# An antibody Fv against the toxin ParE1/3/4

The target is toxin ParE1/3/4 from *Polymorphobacter multimanifer*. Its binding site combines a short helix, the loop after it, nearby strands and a loop near the C-terminus.

Target sequence: MKPVVRSQLATADARSALAYYANEVGTDIAQRFLASLAACYAAIAEAPGIGSAHIGYDLGIPGLRARRIPSFPFLAFYMEQDDQIVIWRLLHEKRDFASWLAEGG

Starting antibody Fv: VH: EVQLQQSGPGLVKPSQTLSLTCAISGDSMTKRIQFWNWIRQSPSRGLEWLGRTFLINSWRNDYAVSVKSRITINPDTSKNQFSLQLNSVTPEDTAVYYCARMAIIFIGGRYYTPIKVWGQGTMVTVSS VL: QAVVTQPASVSGSPGQSITISCTGTSSDVGRYGRFSWYQQHPGKAPKLIIYENSKRPSGISYRFSGSKSGNTASLTISGLQAEDEANYYCSSRGYHVSFGGGTKVTVL

This is the structural model for those sequences.
């Protein structure tokens, strides 16, 4: 089973989403979001092919997949490499992924 | 409004390295996902996609199988340019070389990436 | 071996409609292929005229239309004009880009 690692941007994305839920909705929801996020990453580690390949094909990027965070409107964008699985971004499902994927964007 | 301007020598001797540069104006190559391609055209093979470079967290390259062992495409973000190097050239590498940008079009929740913006072309002859 | 194939030439008289075919050599290209069409006049870079099988970029005449059925993409030029005399290339896109061999259109 390959390790799942997060990019700096994915870590910041998760932190921002968590802060939003904690501040705007409630601590209980924020805790459930964190648990759902952890469950999503664990599922990706167990079976990297479970995420949709549609976004990778649409953009012409081999190996790029997305998986929705259970019960939350967020997508984890990830790619399986030879020795690890990298979570590139965690973005709200309504966002234009292409404009947010590049570094600093 | 994105424009591509090519530069580089038009004559290369066999076994040497072909090197071309494509300068980008009207957009930054690091602001969002964009695909920076090299394509060549010869009478015998027509249009041939050679490869691309693009930025997702780090710069990545995809190369056509036919040239994979000899090609390098490099971004230069400080100059807003990208380059082509093709090693060990033969007369079969004689062609007009184009750089090109794939546009990213978002319609109905889906992305489309046609090749929309082309450089002016550089005729490169490989000859003794 | 080309991933997509197209006829070497097609001709028509002014005012007529002509159609250029582009056929994928594998079922995956035809089934999932995203076809584009390019017009190229001598000495010029290719110009995108159709993308995603049938979509027309802004500035491209309605006389150009594209379609796809199974493994085959088609470009139709209606109301043929002298300026349409050029080479036309189809391409298919999966993760890489493959171009057809080109079709020379002659206006008689």
């Amino acid at each position: 089973m390959k390790p799942v690692v997060r990019s700096q941007l994915a870590t910041a994305d998760a932190r921002s989403a968590l802060a939003y839920y904690a501040n705007e909705v409630g601590t209980d929801i924020a805790q459930r979001f964190l648990a759902s996020l952890a469950a999503c990453y664990a599922a990706i580690a167990e079976a990297p092919g479970i995420g949709s390949a549609h976004i990778g094909y649409d953009l012409g990027i081999p190996g790029l997949r997305a998986r929705r965070i259970p019960s939350f409107p967020f997508l984890a964008f990830y790619m399986e490499q030879d020795d690890q699985i990298v979570i590139w971004r965690l973005l709200h499902e309504k966002r234009d992924f292409a404009s947010w994927l590049a570094e600093g964007g | 409004e994105v424009q591509l301007q090519q530069s580089g020598p038009g004559l290369v001797k066999p076994s040497q390295t072909l090197s071309l540069t494509c300068a980008i104006s009207g957009d930054s190559m690091t602001k969002r996902i964009q695909f920076w391609n090299w394509i060549r055209q010869s009478p015998s093979r027509g249009l041939e996609w050679l490869g691309r470079t693009f930025l997702i967290n780090s710069w990545r390259n995809d190369y056509a199988v036919s040239v994979k062992s000899r090609i390098t495409i490099n971004p230069d973000t400080s100059k807003n340019q990208f380059s082509l190097q093709l090693n060990s050239v033969t007369p079969e590498d004689t062609a007009v070389y184009y750089c090109a940008r794939m546009a990213i079009i978002f319609i109905g929740g889906r992305y489309y990436t046609p090749i929309k913006v082309w450089g002016q072309g550089t005729m490169v002859t490989v000859s003794s | 071996q080309a991933v997509v194939t197209q006829p070497a030439s097609v001709s028509g008289s002014p005012g007529q409609s002509i159609t250029i075919s582009c056929t994928g050599t594998s079922s995956d290209v035809g089934r999932y292929g995203r076809f584009s069409w390019y017009q190229q006049h001598p000495g010029k870079a290719p110009k995108l005229i159709i993308y995603e099988n049938s979509k027309r970029p802004s500035g491209i005449s309605y006389r150009f239309s594209g379609s796809k059925s199974g493994n085959t993409a088609s470009l139709t030029i209606s109301g043929l004009q002298a300026e349409d005399e050029a080479n036309y290339y189809c391409s298919s896109r999966g993760y890489h880009v493959s171009f057809g061999g080109g079709t020379k259109v002659t206006v008689l």

All structures and binding changes here are computed predictions, not measurements. Numbering is sequential along each chain, not by an antibody scheme. Binder residues are labelled heavy or light; all others belong to the target. Each round mutates the parent sequence, the best design so far.

## Round 1

Tyrosine goes in place of heavy Phe54, which rests against Ile61, and phenylalanine in place of light Arg31, which has no stable contact. These mutations are predicted to strengthen binding, and both enter the parent sequence.

Heavy Tyr54 still meets Ile61, light Phe31 finds no lasting partner, and light Tyr32 and light Arg34 lose contacts with Tyr57. The contacts do not explain the gain.

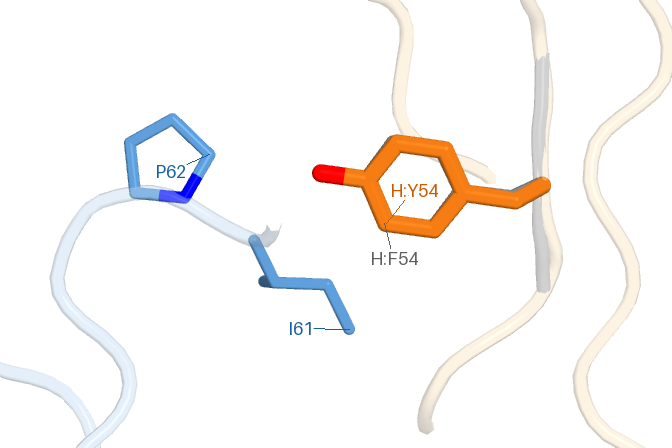
Tyrosine (orange) in place of heavy Phe54 (gray), with target Ile61 and Pro62 (blue). Here and below, any dashes link polar atoms that lie close in one sampled model; some don't hold up in repeat predictions, and the text doesn't count them.

## Round 2

This round puts tyrosine in place of heavy Ile33, tryptophan in place of heavy Arg60, isoleucine in place of heavy Phe106 and phenylalanine in place of light Tyr32. Heavy Ile33 lies against Phe97, Ala98 and Leu101, sharing a backbone hydrogen bond with Ala98. Heavy Arg60 touches Met79 and Trp88, heavy Phe106 touches Asp96, and light Tyr32 has no regular partner. The binding prediction is a large loss, so the parent stays.

The pose shifts, and heavy Tyr33 leaves Ala98 to touch Trp100 and Leu101 and hydrogen-bond to Arg89. Heavy Trp60 keeps the same partners, heavy Ile106 meets Phe97, and light Phe32 meets Tyr57. A ring may be too bulky at heavy position 33, though that mutation is not isolated.

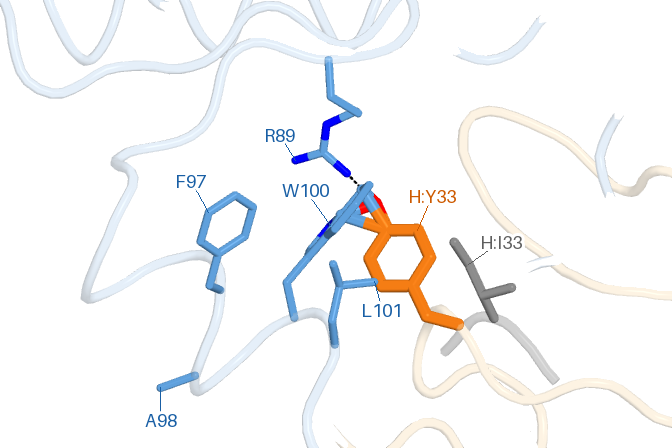
Tyrosine in place of heavy Ile33, with target Arg89, Phe97, Ala98, Trp100 and Leu101.

## Round 3

Arginine goes in place of heavy Ile104, which contacts Leu59 and Ala98. Against the parent sequence, predicted binding is judged far worse, and the mutation is dropped.

No reliable pose emerges. These nonpolar partners probably cannot accommodate a long, charged side chain.

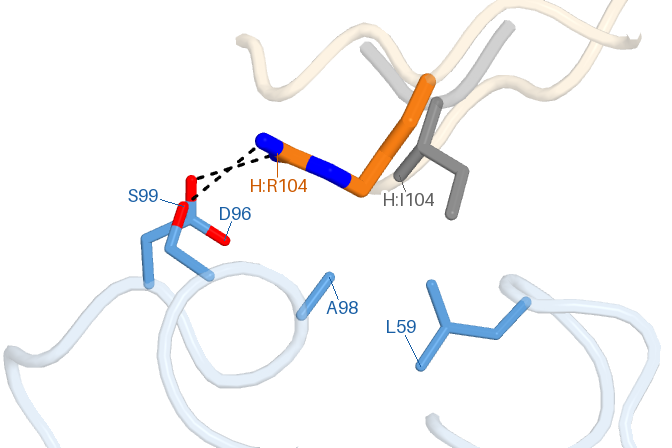
Arginine in place of heavy Ile104, with target Leu59, Asp96, Ala98 and Ser99.

## Round 4

Valine goes in place of heavy Phe35, whose ring lies against Leu59 and Ile61. Predicted affinity decreases sharply, and the parent is retained.

The binder cannot be placed with confidence. Valine is also hydrophobic, so the likely deficit is reach and packing surface.

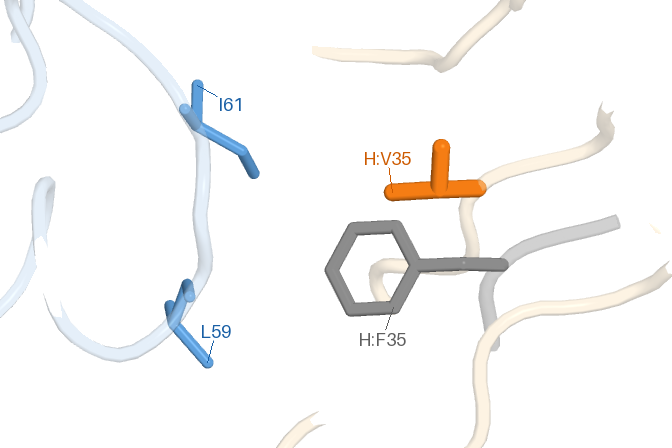
Valine in place of heavy Phe35, with target Leu59 and Ile61.

## Round 5

Threonine goes in place of heavy Ile33, the neighbour of Phe97, Ala98 and Leu101. This variant's modelled binding is much weaker than the parent's, and it is set aside.

Its docking is uncertain. Threonine keeps the branched shape but is smaller and polar, which suggests that this spot needs isoleucine's nonpolar bulk.

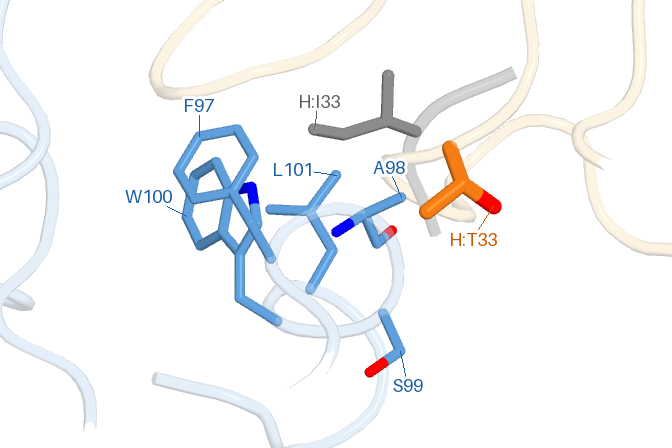
Threonine in place of heavy Ile33, overlaid on the parent's pose, with target Phe97 through Leu101.

## Round 6

Leucine goes in place of heavy Ile104, beside Leu59 and Ala98. The mutation is predicted to leave binding about as it is, and the parent keeps isoleucine.

Heavy Leu104 holds the same partners. Elsewhere, hydrogen bonds form to the backbones of Leu59 and Tyr57, while heavy Arg60 leaves Met79. Given the arginine result, nonpolar character seems to matter more here than exact branching.

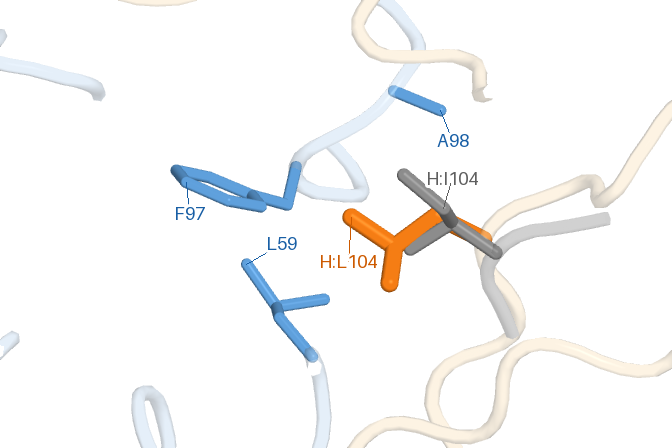
Leucine in place of heavy Ile104, with the parent overlaid on the new pose near target Leu59, Phe97 and Ala98.

## Round 7

The heavy chain takes asparagine in place of Thr30, proline in place of Phe35, tryptophan in place of Arg52 and alanine in place of Ile56. In that order, the old residues graze Leu101, cover Leu59 and Ile61, hydrogen-bond to the Gly60 backbone, and touch Trp88 and Phe97. The computed result is a large loss of binding, and none is kept.

No dependable pose is found. Removing hydrophobic bulk is a plausible cause, but the effects cannot be separated.

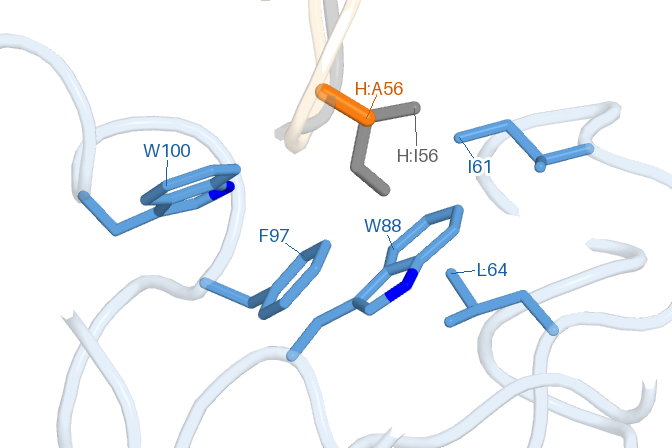
Alanine in place of heavy Ile56, overlaid on the parent's pose, with target Ile61, Trp88, Phe97 and Trp100.

## Round 8

Valine goes in place of heavy Arg52, which bonds to the Gly60 backbone, and tyrosine in place of light Arg34, which forms a salt bridge with Asp58. Compared with the parent sequence, predicted binding is worse, so both arginines stay.

Neither replacement holds a contact. The binder shifts, and heavy Ile104 trades Leu59 and Ala98 for Leu101. One or both of the lost polar links probably help align the hydrophobic surfaces.

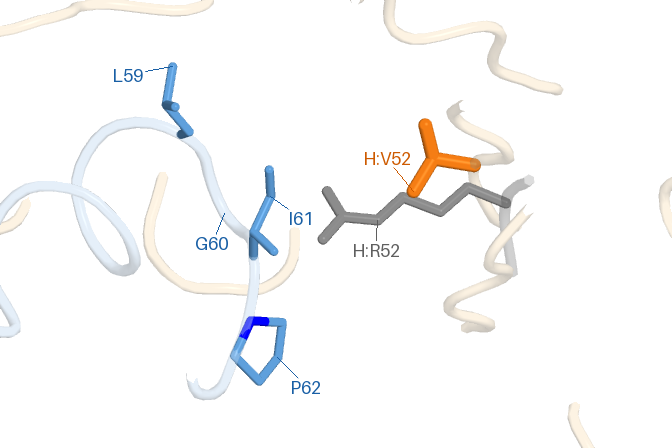
Valine in place of heavy Arg52, with target Leu59 through Pro62.

## Round 9

This round puts asparagine in place of heavy Ile33, leucine in place of heavy Phe35, alanine in place of heavy Leu55 and lysine in place of light Tyr32. Heavy Ile33 meets Phe97, Ala98 and Leu101, heavy Phe35 meets Leu59 and Ile61, and heavy Leu55 meets Leu101; light Tyr32 has no stable partner. Expected affinity falls steeply, and the parent is unchanged.

The complex has no well-defined arrangement. The loss echoes rounds 4 and 5, so weakened nonpolar packing may be responsible, though no mutation can be singled out.

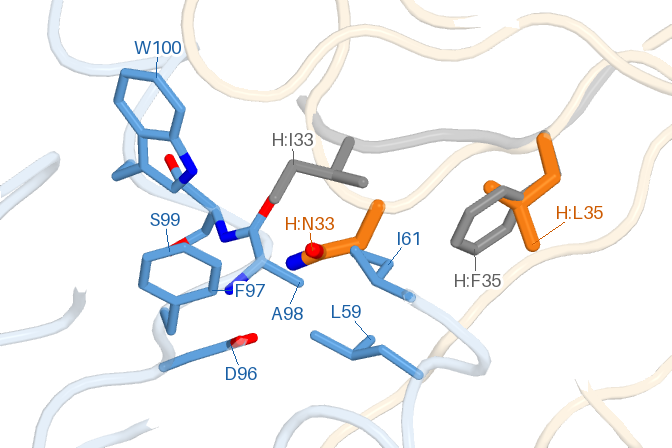
Asparagine in place of heavy Ile33 and leucine in place of heavy Phe35, overlaid on the parent's pose, with target Leu59, Ile61, Phe97 and Ala98.

## Round 10

Asparagine goes in place of heavy Tyr54, which touches Ile61, and histidine in place of light Tyr95, which spans Tyr57, Gly60, Ile61 and Pro62. Modelled binding is far weaker than that of the parent sequence, and the variant is discarded.

Its placement is unreliable. Smaller, more polar side chains may leave Ile61 poorly covered, and either mutation could be the cause.

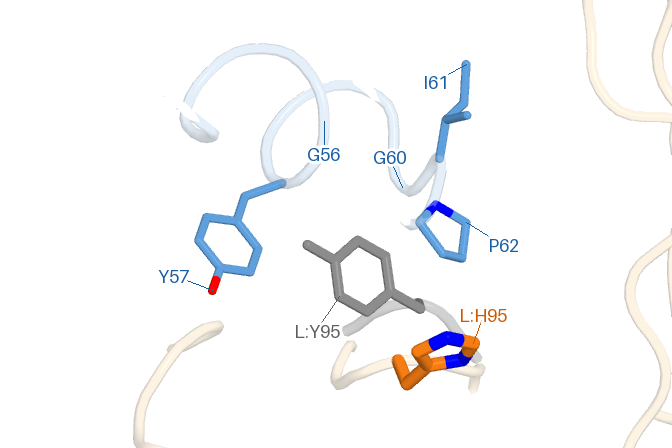
Histidine in place of light Tyr95, overlaid on the parent's pose, with target Tyr57, Gly60, Ile61 and Pro62.

## Round 11

The mutations are tyrosine in place of heavy Arg52, valine in place of heavy Arg60, lysine in place of light Arg34 and threonine in place of light Tyr95. The old residues engage, respectively, the Gly60 backbone; Met79 and Trp88; Asp58; and Tyr57 with Gly60 through Pro62. Together the mutations are predicted to weaken binding, and none carries forward.

In a shifted pose, heavy Tyr52 only brushes Leu59 and Gly60, heavy Val60 has no lasting contact, and light Thr95 retains just Pro62. Light Lys34 bonds to the Tyr57 and Asp58 backbones but lacks the salt bridge. Any of these losses could contribute.

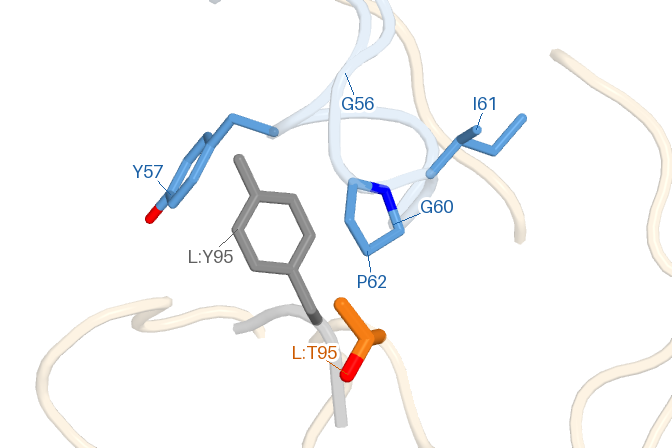
Threonine in place of light Tyr95, with target Tyr57, Gly60, Ile61 and Pro62.

## Round 12

Phenylalanine goes in place of light His96, which makes no consistent contact. The binding prediction is a gain, and this variant becomes the parent sequence.

Light Phe96 settles against Pro62. Light Tyr32 regains its backbone hydrogen bond to Tyr57, while heavy Arg60 leaves Met79. Aromatic faces pair well with proline rings, so the added packing is the likely benefit.

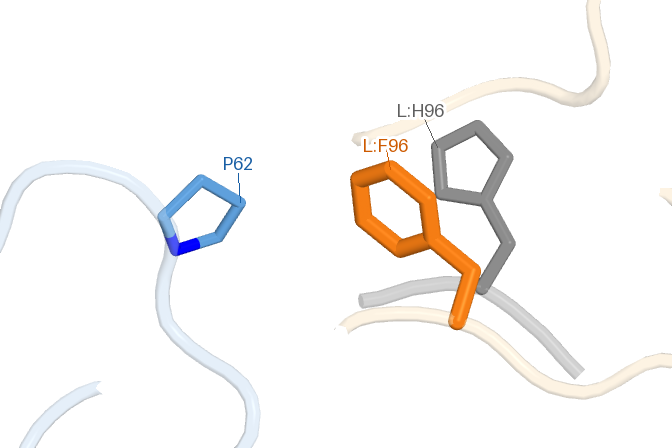
Phenylalanine in place of light His96, with target Pro62.

## Round 13

This round puts phenylalanine in place of heavy Leu55, methionine in place of heavy Arg60, and leucine in place of both light Tyr32 and light Gly33. Heavy Leu55 grazes Ala102, heavy Arg60 touches Trp88, light Tyr32 bonds through its backbone to Tyr57, and light Gly33 has no regular partner. Set against the parent, predicted binding is better, and all four mutations carry forward.

Heavy Met60 meets Met79, while heavy Phe55 holds no contact. Light Leu32 preserves the backbone bond, and light Leu33 brushes Tyr57. Nearby, light Phe31 now reaches Ala53 and His54, and heavy Lys31 reaches Leu101. Broader packing may explain the gain, which belongs to the set as a whole.

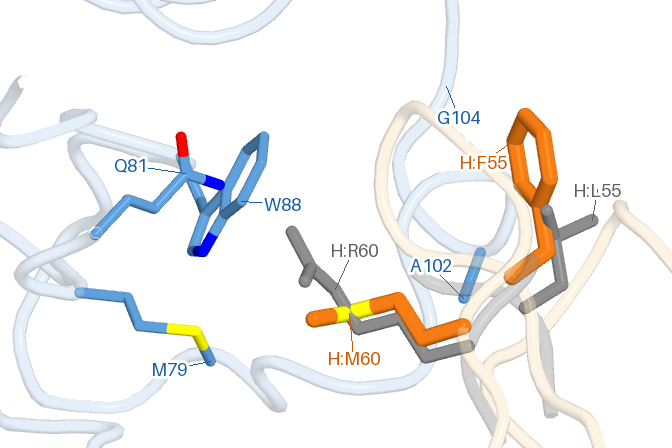
Methionine in place of heavy Arg60 and phenylalanine in place of heavy Leu55, with target Met79, Trp88 and Ala102.

## Round 14

The heavy chain takes glycine in place of Phe35, valine in place of Ile56, aspartate in place of Phe106 and glutamine in place of Tyr111. These residues contact, respectively, Leu59 and Ile61; Trp88, Phe97 and Trp100; Arg95 and Asp96; and Ile55, Asp58, Leu59 and the Phe97 backbone. Predicted affinity decreases greatly, and the parent stands.

No trustworthy pose remains. Losing the aromatic rings probably strips away packing, and the new aspartate may also repel Asp96.

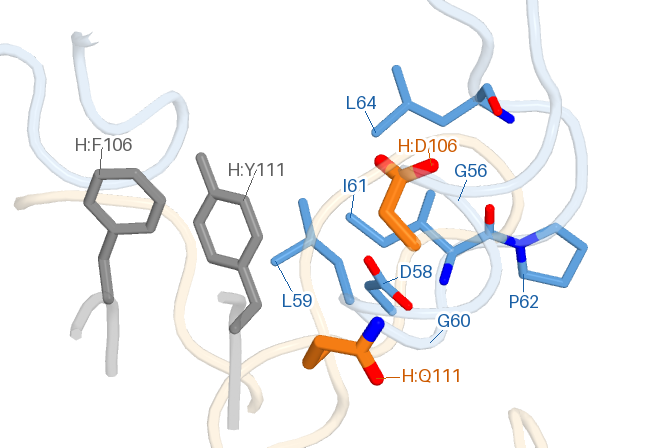
Glutamine in place of heavy Tyr111 and aspartate in place of heavy Phe106, overlaid on the parent's pose, with target Asp58 through Pro62.

## The resulting design

The best design comes from round 13 and also carries the mutations of rounds 1 and 12. Its interface is confidently modelled, and its predicted binding is far better than at the start.

Final sequence: VH: EVQLQQSGPGLVKPSQTLSLTCAISGDSMTKRIQFWNWIRQSPSRGLEWLGRTYFINSWMNDYAVSVKSRITINPDTSKNQFSLQLNSVTPEDTAVYYCARMAIIFIGGRYYTPIKVWGQGTMVTVSS VL: QAVVTQPASVSGSPGQSITISCTGTSSDVGFLLRFSWYQQHPGKAPKLIIYENSKRPSGISYRFSGSKSGNTASLTISGLQAEDEANYYCSSRGYFVSFGGGTKVTVL

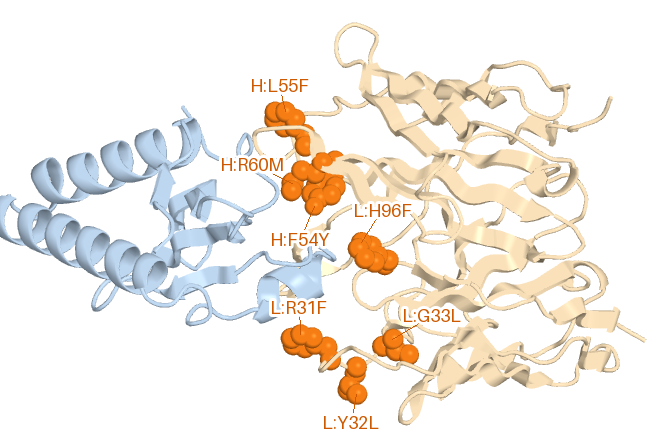
The final complex, with the target pale blue, the binder pale orange and side chains that differ from the start as orange spheres.

## What the target wants

The predictions favor close hydrophobic coverage of Leu59, Ile61 and the loop around Ala98. Single mutations give the clearest guidance: phenylalanine over valine at heavy 35, isoleucine over threonine at heavy 33, isoleucine or leucine over arginine at heavy 104, and phenylalanine over histidine at light 96, facing Pro62.

Grouped mutations give less certain support to aromatic rings at heavy 54, 106 and 111 and light 95, and to isoleucine at heavy 56. They also favor arginine at heavy 52 for the Gly60 backbone and at light 34 for Asp58. Heavy 55 and 60 and light 31 to 33 accept hydrophobic replacements in combination. The predictions argue against shrinking the central nonpolar side chains, making them polar or charged, or giving up both anchoring arginines.